Substitutions in a minibinder against the epsilon subunit of DNA polymerase III

The target is the epsilon subunit of DNA polymerase III.

Target sequence: MNLFKKRKKNYPDFWMDYLERFNAKPENDLSKIRFVVLDTETTGFDYEADRILSIGALSLQNNHINVNQSLEVYLYQHFYHAENIQIHGILQEEPKERITELDALIQFLDYIGNSVLVAHHAGFDRTMINKALNRHGMPDLKNKFLDTSVLYKRTLIQSPLLPVKPQYSLDELAEKFDISKKDRHTALGDAYITAIAFMKILQKLKTKKNFSVKKLLK

Starting binder: SSAVVRDLFERMMGRLLRRLAESPSPAGRAGILAQMARLAPQFPRLYRREKARDERERRRRRGR

Predicted complex (target, then binder):
Amino acid sequence: MNLFKKRKKNYPDFWMDYLERFNAKPENDLSKIRFVVLDTETTGFDYEADRILSIGALSLQNNHINVNQSLEVYLYQHFYHAENIQIHGILQEEPKERITELDALIQFLDYIGNSVLVAHHAGFDRTMINKALNRHGMPDLKNKFLDTSVLYKRTLIQSPLLPVKPQYSLDELAEKFDISKKDRHTALGDAYITAIAFMKILQKLKTKKNFSVKKLLK
Amino acid sequence: SSAVVRDLFERMMGRLLRRLAESPSPAGRAGILAQMARLAPQFPRLYRREKARDERERRRRRGR
Repeated sequence: MNLFKKRKKNYPDFWMDYLERFNAKPENDLSKIRFVVLDTETTGFDYEADRILSIGALSLQNNHINVNQSLEVYLYQHFYHAENIQIHGILQEEPKERITELDALIQFLDYIGNSVLVAHHAGFDRTMINKALNRHGMPDLKNKFLDTSVLYKRTLIQSPLLPVKPQYSLDELAEKFDISKKDRHTALGDAYITAIAFMKILQKLKTKKNFSVKKLLK
Repeated sequence: SSAVVRDLFERMMGRLLRRLAESPSPAGRAGILAQMARLAPQFPRLYRREKARDERERRRRRGR
């Protein structure tokens, strides 16, 4: 791969350190691939107007969730839409240590490195994080993203007698795999449920005759 | 996808409900309720838009 066009940008050191992680040769051994399962809490659906309030993440490698090395950051956000400033200010007044968006992104990039990212409805989280990076002058994340709702569908037999739904909610996966929903509705709690679901999905995919790491990551 | 919008909306509302159950202050509760009131009207509009998009995608996959 030719990286010369990336080296002409004048990005901060934390971004360049992040980029350097991708110089390593891609890993093809499933047991050695580091996955980071993440979830974000946001103020709403609008990629331009809404902001991330917290990020929860857990690392997974060799079918093991490392619960002692999690990321849980709460962000302090400045809001620019006059009608929402008071509401969003109140949402951030709870007794939590909040850091700037830039500091949260720096911690996040250091935590994820070149790992494969996993989320439930991953396109939403990817876009919210990319918009945050773009506001600070960084380009989009380079990491591969996997979506547990999409991966779950790959475990199912598709037939006219057993139609596959277009999408599956996190609650549906938790019920399918008998995962406790006690910690639902925090970014870290939902990331943990997603991580367990992802492990069970991987177990099912590995039994398929055409399974490969390349197909998983495509 | 309309199903994705529904799940994301449920996730956002579930988080607000959890915070409401945990917050003791009247100002905190008022802010959470105001945020719920802000989000609630957005869901039907976004859901209908994504449902129409889903139908166009289904027709295209069936060879139309």

All structures and outcomes described here come from computation, not from experiment.

1. The substitution is Pro24 to Arg, in a binder loop where the proline makes no lasting contact with the target. It is predicted to be neutral, and the starting design remains the incumbent, the design on which the next step builds. The arginine also finds no steady partner, which probably explains the indifference.

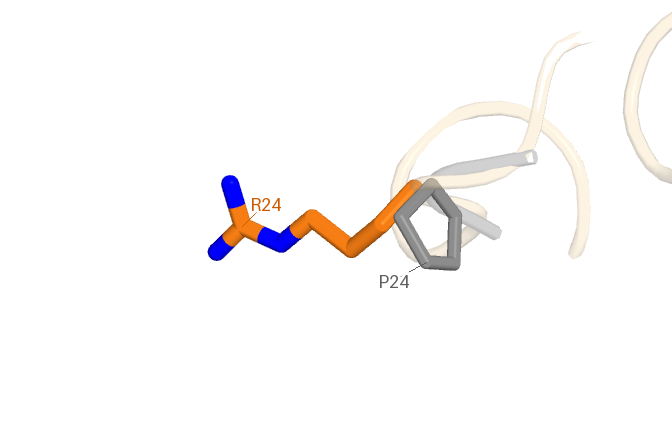
Pro24 to Arg, with the old side chain gray and the new one orange; target residues, blue in other close-ups, are too distant to appear. Throughout, dashed lines are the polar contacts of just the one model drawn; some don't hold up in repeat predictions, and the text doesn't count them.

2. Arg38 to Tyr alters a residue of the binder's second helix that forms a salt bridge with target Asp50 and a hydrogen bond to the backbone of target Thr43. The modelled interface improves, and the variant becomes the incumbent. Tyrosine both hydrogen-bonds to Asp50 and lies against it, while binder Leu39 gains contact with target Phe45. The ring plausibly adds packing surface without sacrificing a polar link.

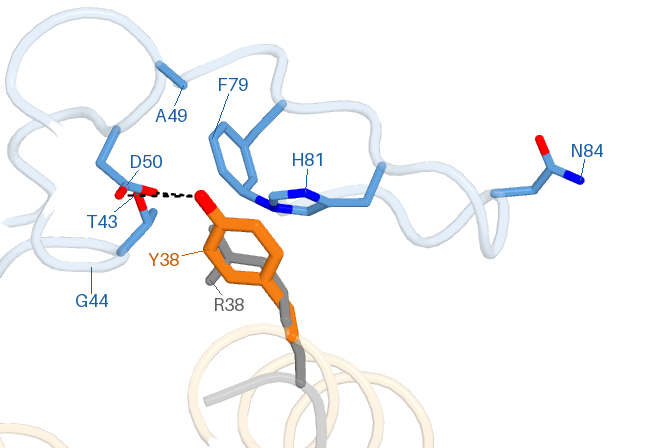
Arg38 to Tyr, with target Thr43, Asp50, Phe79 and His81.

3. Phe9 to Leu and Arg11 to Gln both fall in the binder's first helix. Phe9 rests on target Phe45; Arg11 pairs with target Asp39 and bonds to the target's His120 backbone, close to the like charge of target Arg184. The variant underperforms in silico and is dropped. Leucine still reaches Phe45, but glutamine only grazes Asp39 and its surroundings. The lost salt bridge is a likely cause, although neither substitution is isolated.

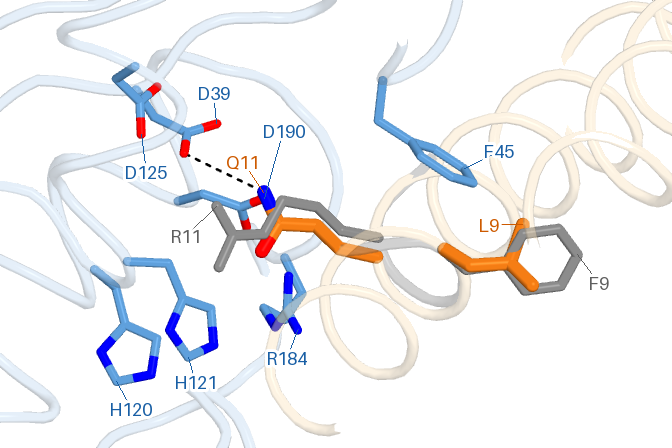
Arg11 to Gln and Phe9 to Leu, with target Asp39, Phe45, His120 and Arg184.

4. Ser1 to Val changes the binder's amino terminus, which brushes target Gln167. The substitution is predicted to be deleterious, so serine stays. Valine has no stable contact, while binder Arg11 gains a salt bridge to target Asp125 and escapes the nearby charge of target Arg184. These apparently favorable shifts do not explain the result.

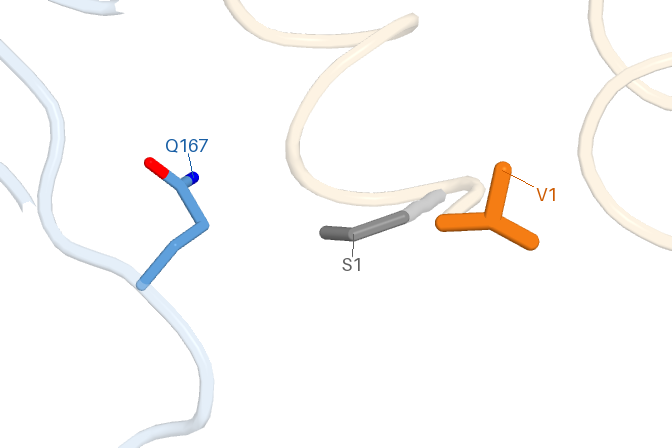
Ser1 to Val beside target Gln167.

5. Tyr38 to Gln replaces the binder ring that lies against target Asp50 and hydrogen-bonds to it. The modelled interface deteriorates, and the incumbent stands. Glutamine bonds to target Asn84 instead, and binder Arg11 shifts as in step 4. Since arginine also does less well than tyrosine, this site seems to reward packing combined with a bond to Asp50.

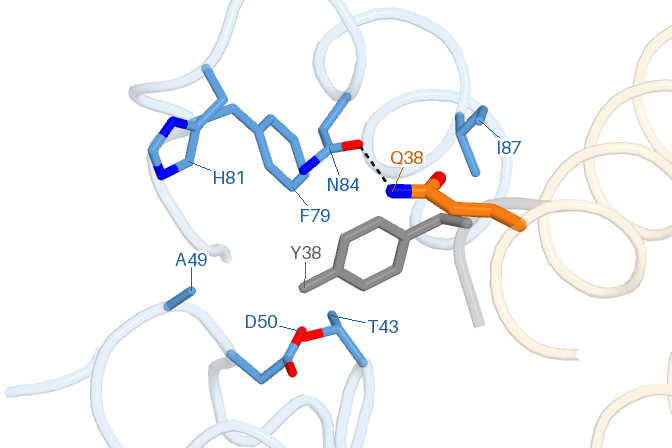
Tyr38 to Gln, with target Asp50, Phe79, His81 and Asn84.

6. This step combines Gly28 to Pro and Leu46 to Gly in the binder's second helix. Gly28 has no regular target partner, whereas Leu46 leans on target Phe45. The pair is predicted to be strongly deleterious and is discarded. Neither new residue engages the target, and binder Arg18 loses contact with target Thr186. Lost packing may contribute, and both proline and glycine can destabilize a helix.

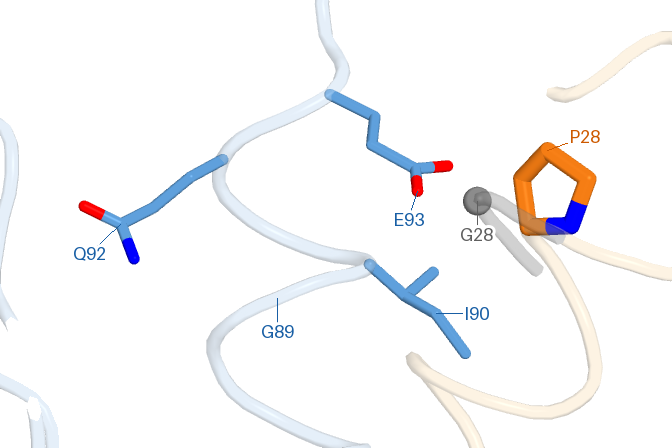
Gly28 to Pro, with target Gly89, Ile90, Gln92 and Glu93.

7. The binder receives Arg15 to Lys, Arg19 to Met and Gln35 to Ser. In the first helix, Arg15 forms salt bridges with target Asp39 and Asp190, and Arg19 with target Glu41 and Glu94; in the second, Gln35 bonds to the target's Thr43 backbone. The variant underperforms severely in silico and is rejected. It cannot be placed reliably on the target, so its contacts are unknown. Disturbing several polar anchors at once is a plausible cause.

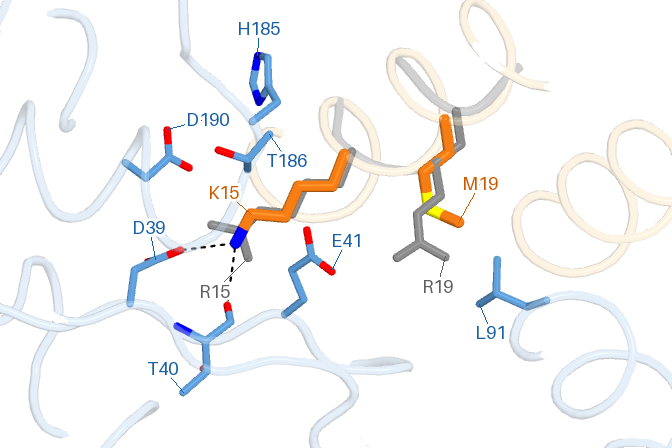
Arg15 to Lys and Arg19 to Met, with target Asp39, Glu41, His185 and Asp190.

8. Arg18 to Phe accompanies Gln35 to His. Binder Arg18, in the first helix, bonds to the target's Arg184 backbone and touches its His185 and Thr186, while binder Gln35 sits against target Thr43 and bonds to its backbone. The variant outperforms the incumbent in silico and replaces it. Phe18 rests on His185, and His35 keeps the Thr43 contacts while adding target Ile87. Binder Arg11 and Arg19 also exchange some partners. Both rings may offer better packing, and removing a positive charge near Arg184 may help, but the credit cannot be divided.

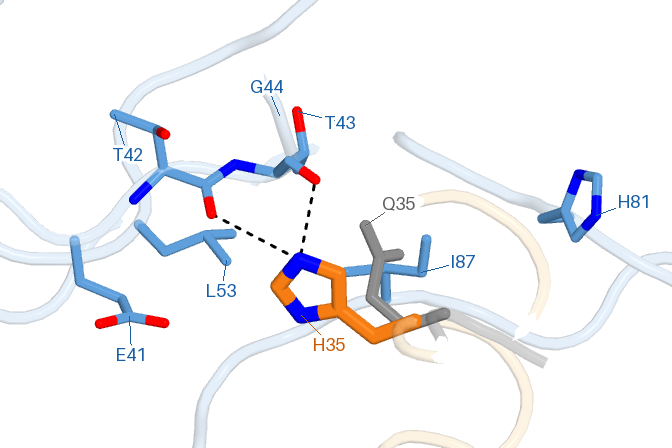
Gln35 to His, with target Thr43, Gly44 and Ile87.

9. Leu46 to Arg puts a charge where the binder's second helix meets target Phe45. The modelled interface is essentially unchanged in quality, and leucine is retained. Arginine hydrogen-bonds to the Phe45 backbone, and binder Arg19 regains a salt bridge with target Glu94. The polar gains may offset the lost hydrophobic contact.

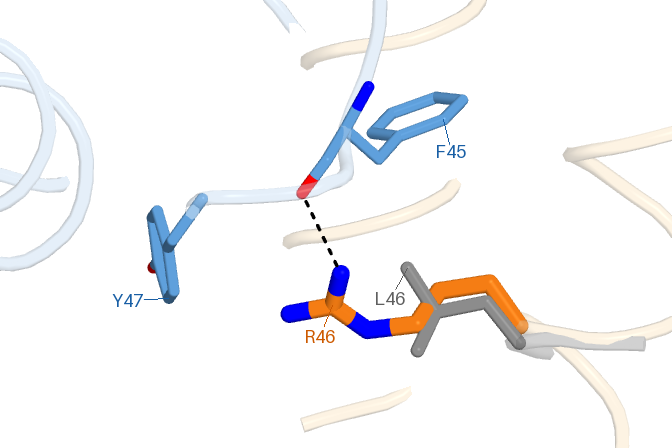
Leu46 to Arg, with target Phe45 and Tyr47.

10. Phe43 to Met is now paired with Leu46 to Arg in the same helix. Binder Phe43 has no persistent target contact, while Leu46 touches target Phe45. The combination is predicted to be deleterious and is set aside. Neither new residue holds a target contact, and binder Gln42 loses its bond to the Phe45 backbone, though binder Val5 now reaches that residue. Because Arg46 alone is neutral, suspicion falls on Met43 or the pairing; Phe43 may help position the helix.

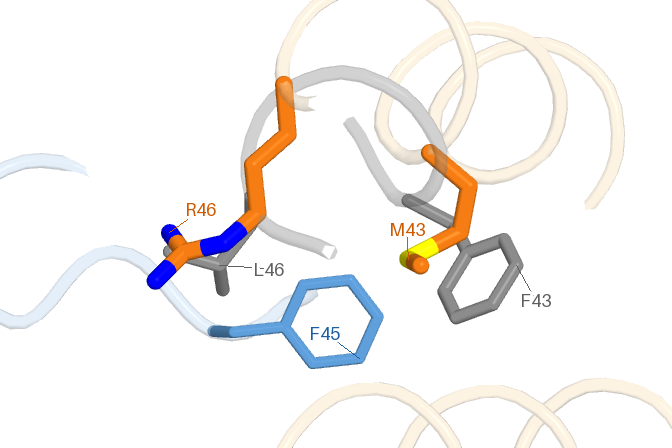
Leu46 to Arg and Phe43 to Met near target Phe45.

11. Leu8 to Phe and Ala37 to Glu affect the binder's first and second helices, respectively. Leu8 nestles among target Phe45, His121 and Phe124, and Ala37 just reaches target His81. The modelled interface deteriorates, so neither is kept. Phe8 retains the same neighbors and Glu37 lies against His81, but binder Met12, Arg15 and Arg19 each lose contact with part of the target. The larger ring may displace the first helix, though the glutamate could also be responsible.

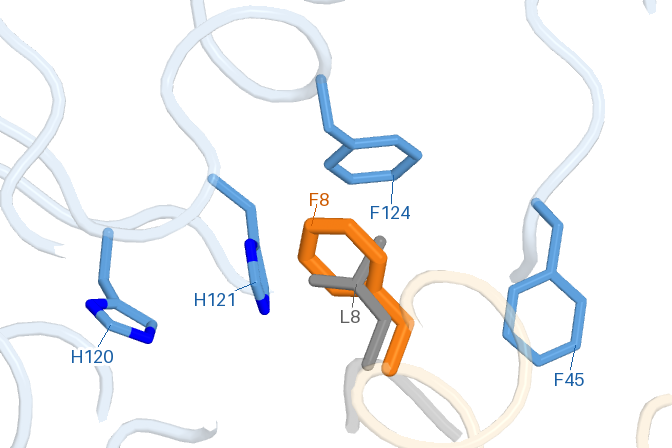
Leu8 to Phe among target Phe45, His120, His121 and Phe124.

12. Arg15 to His comes with Ala34 to Glu. Binder Arg15 bridges target Asp39 and Asp190, and Ala34, in the second helix, touches target Ile85. The predicted effect is neutral, leaving the incumbent in place. The binder shifts: His15 hydrogen-bonds to target Glu41 and Asp190, Glu34 meets target Ile87 and the His88 backbone, and binder Arg19 pairs with target Glu93. This alternative network seems to compensate for the lost salt bridges.

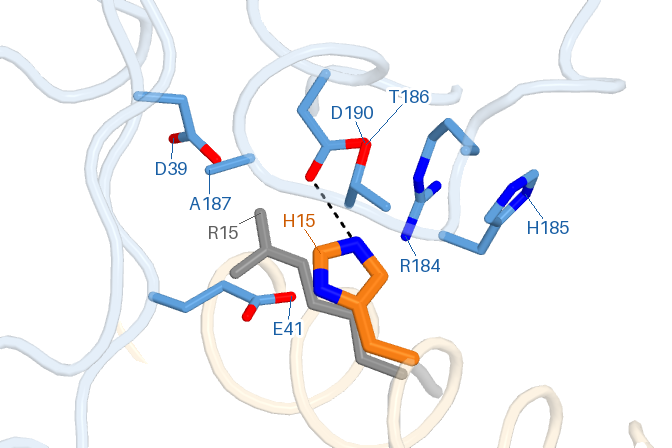
Arg15 to His, with target Asp39, Glu41, His185 and Asp190.

13. His35 to Ile replaces the binder side chain that bonds to the target's Thr43 backbone and fits against its Thr43 and Ile87. The modelled interface deteriorates sharply, and histidine stays. Isoleucine contacts target Ile87 and Ile90, but its side chain cannot hydrogen-bond. Hydrophobic contact alone appears insufficient here, and a beta-branched residue may also suit the helix poorly.

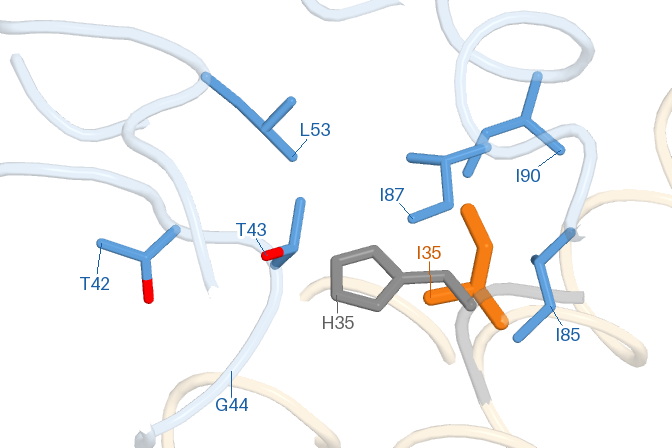
His35 to Ile, with target Thr43, Ile87 and Ile90.

14. Ala27 to Glu alters a site in the binder's second helix that has no sustained contact with the target. The variant performs on a par with the incumbent in silico and is not adopted. Glutamate likewise stays clear of the target, so its charge presumably matters little.

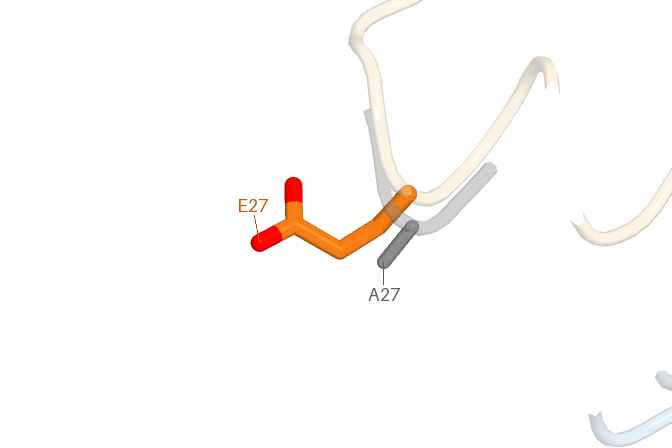
Ala27 to Glu, with no target residue near enough to be drawn.

15. His35 to Gln and Ala37 to Arg are made together. Binder His35 engages target Thr43 and Ile87, while Ala37 skims target His81. The pair is predicted to be deleterious and is not carried forward. Glutamine keeps the Thr43 backbone bond and touches target Ile87 and Leu91, but arginine finds no partner. Neither Gln35 nor binder Tyr38 now lies against Thr43, and binder Ala34 leaves target Ile85. Looser packing may be the cause, though either substitution could produce it.

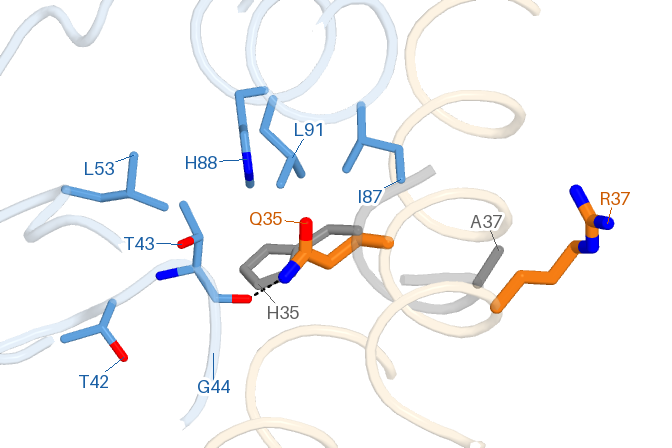
His35 to Gln and Ala37 to Arg, with target Thr43, Ile87 and Leu91.

16. This step joins Ser1 to Thr, Arg15 to Lys and Ser25 to Tyr. Binder Ser1 grazes target Gln167, Arg15 bridges target Asp39 and Asp190, and loop residue Ser25 hydrogen-bonds to target Gln92. The variant underperforms in silico, and the incumbent holds. Thr1 remains marginal, Lys15 keeps the salt bridges but trades target Glu41 for Thr186, and Tyr25 leaves Gln92 for target Glu93. Charge at position 15 may not be enough, or the lost loop bond may be what matters.

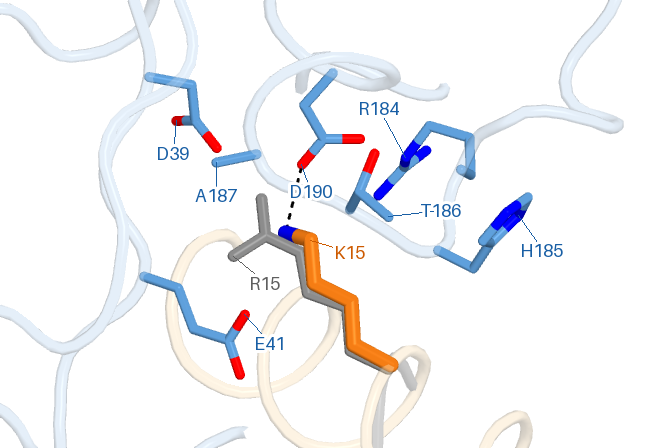
Arg15 to Lys, with target Asp39, Glu41, Thr186 and Asp190.

17. Phe9 to Arg exchanges the binder's first-helix ring that rests on target Phe45. The modelled interface deteriorates, so phenylalanine remains. Arginine still lies along Phe45, but binder Gln42 loses its hold on that residue and binder Met12 parts from target Phe124. A flexible, charged side chain probably supports this hydrophobic cluster less well.

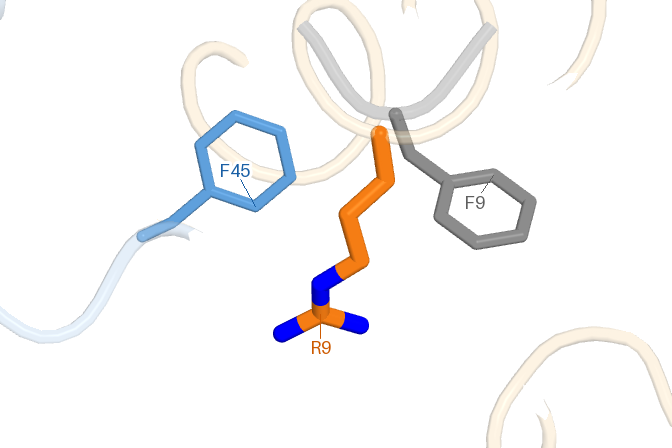
Phe9 to Arg beside target Phe45.

18. Asp7 to Asn and Glu22 to Arg, in the binder's first helix, are combined with Pro24 to Arg in its loop. Asp7 hydrogen-bonds to target His121 and the target's Leu170 backbone, Glu22 lies near the like charge of target Glu93, and Pro24 has no steady partner. The combination is predicted to be beneficial and becomes the incumbent. Asn7 keeps the His121 bond but not the Leu170 bond, Arg22 lightly touches Glu93, and Arg24 forms a backbone hydrogen bond with it. Relief of repulsion near Glu93 is a plausible reason, though no single substitution can be credited, and Arg24 alone is neutral in step 1.

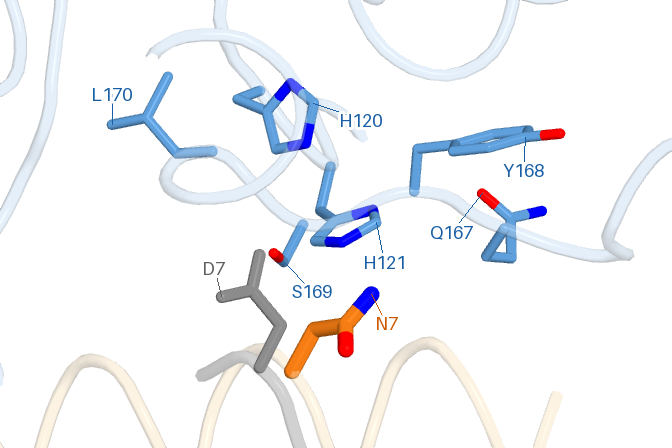
Asp7 to Asn, with target His121, Ser169 and Leu170.

The best design overall carries Asp7 to Asn, Arg18 to Phe, Glu22 to Arg, Pro24 to Arg, Gln35 to His and Arg38 to Tyr. It far outperforms the starting binder in silico, and its interface is predicted with confidence.

Final binder: SSAVVRNLFERMMGRLLFRLARSRSPAGRAGILAHMAYLAPQFPRLYRREKARDERERRRRRGR

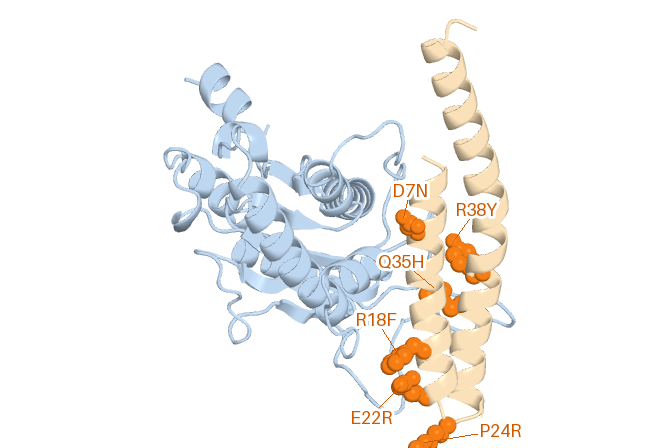
The final complex, with the target pale blue, the binder pale orange and side chains that differ from the start as orange spheres.

The predictions favor a binder whose first helix presents arginines at positions 11, 15 and 19 to the target's acidic Asp39, Glu41 and Asp190, although His15 together with Glu34 is tolerated. They favor hydrophobic side chains at binder positions 8, 9, 12 and 39 around target Phe45, with leucine or arginine at 46. In the second helix, rings that both pack and hydrogen-bond do best: His35 at target Thr43 and Tyr38 at target Asp50. On the evidence of combined substitutions only, they also favor Phe18 against target His185 and no negative charge facing target Glu93. They argue against a purely hydrophobic residue at 35, glutamine at 38, arginine at 9 and valine at 1, and less directly against extra bulk at 8, new helix breakers in the second helix, and replacing several polar anchors at once.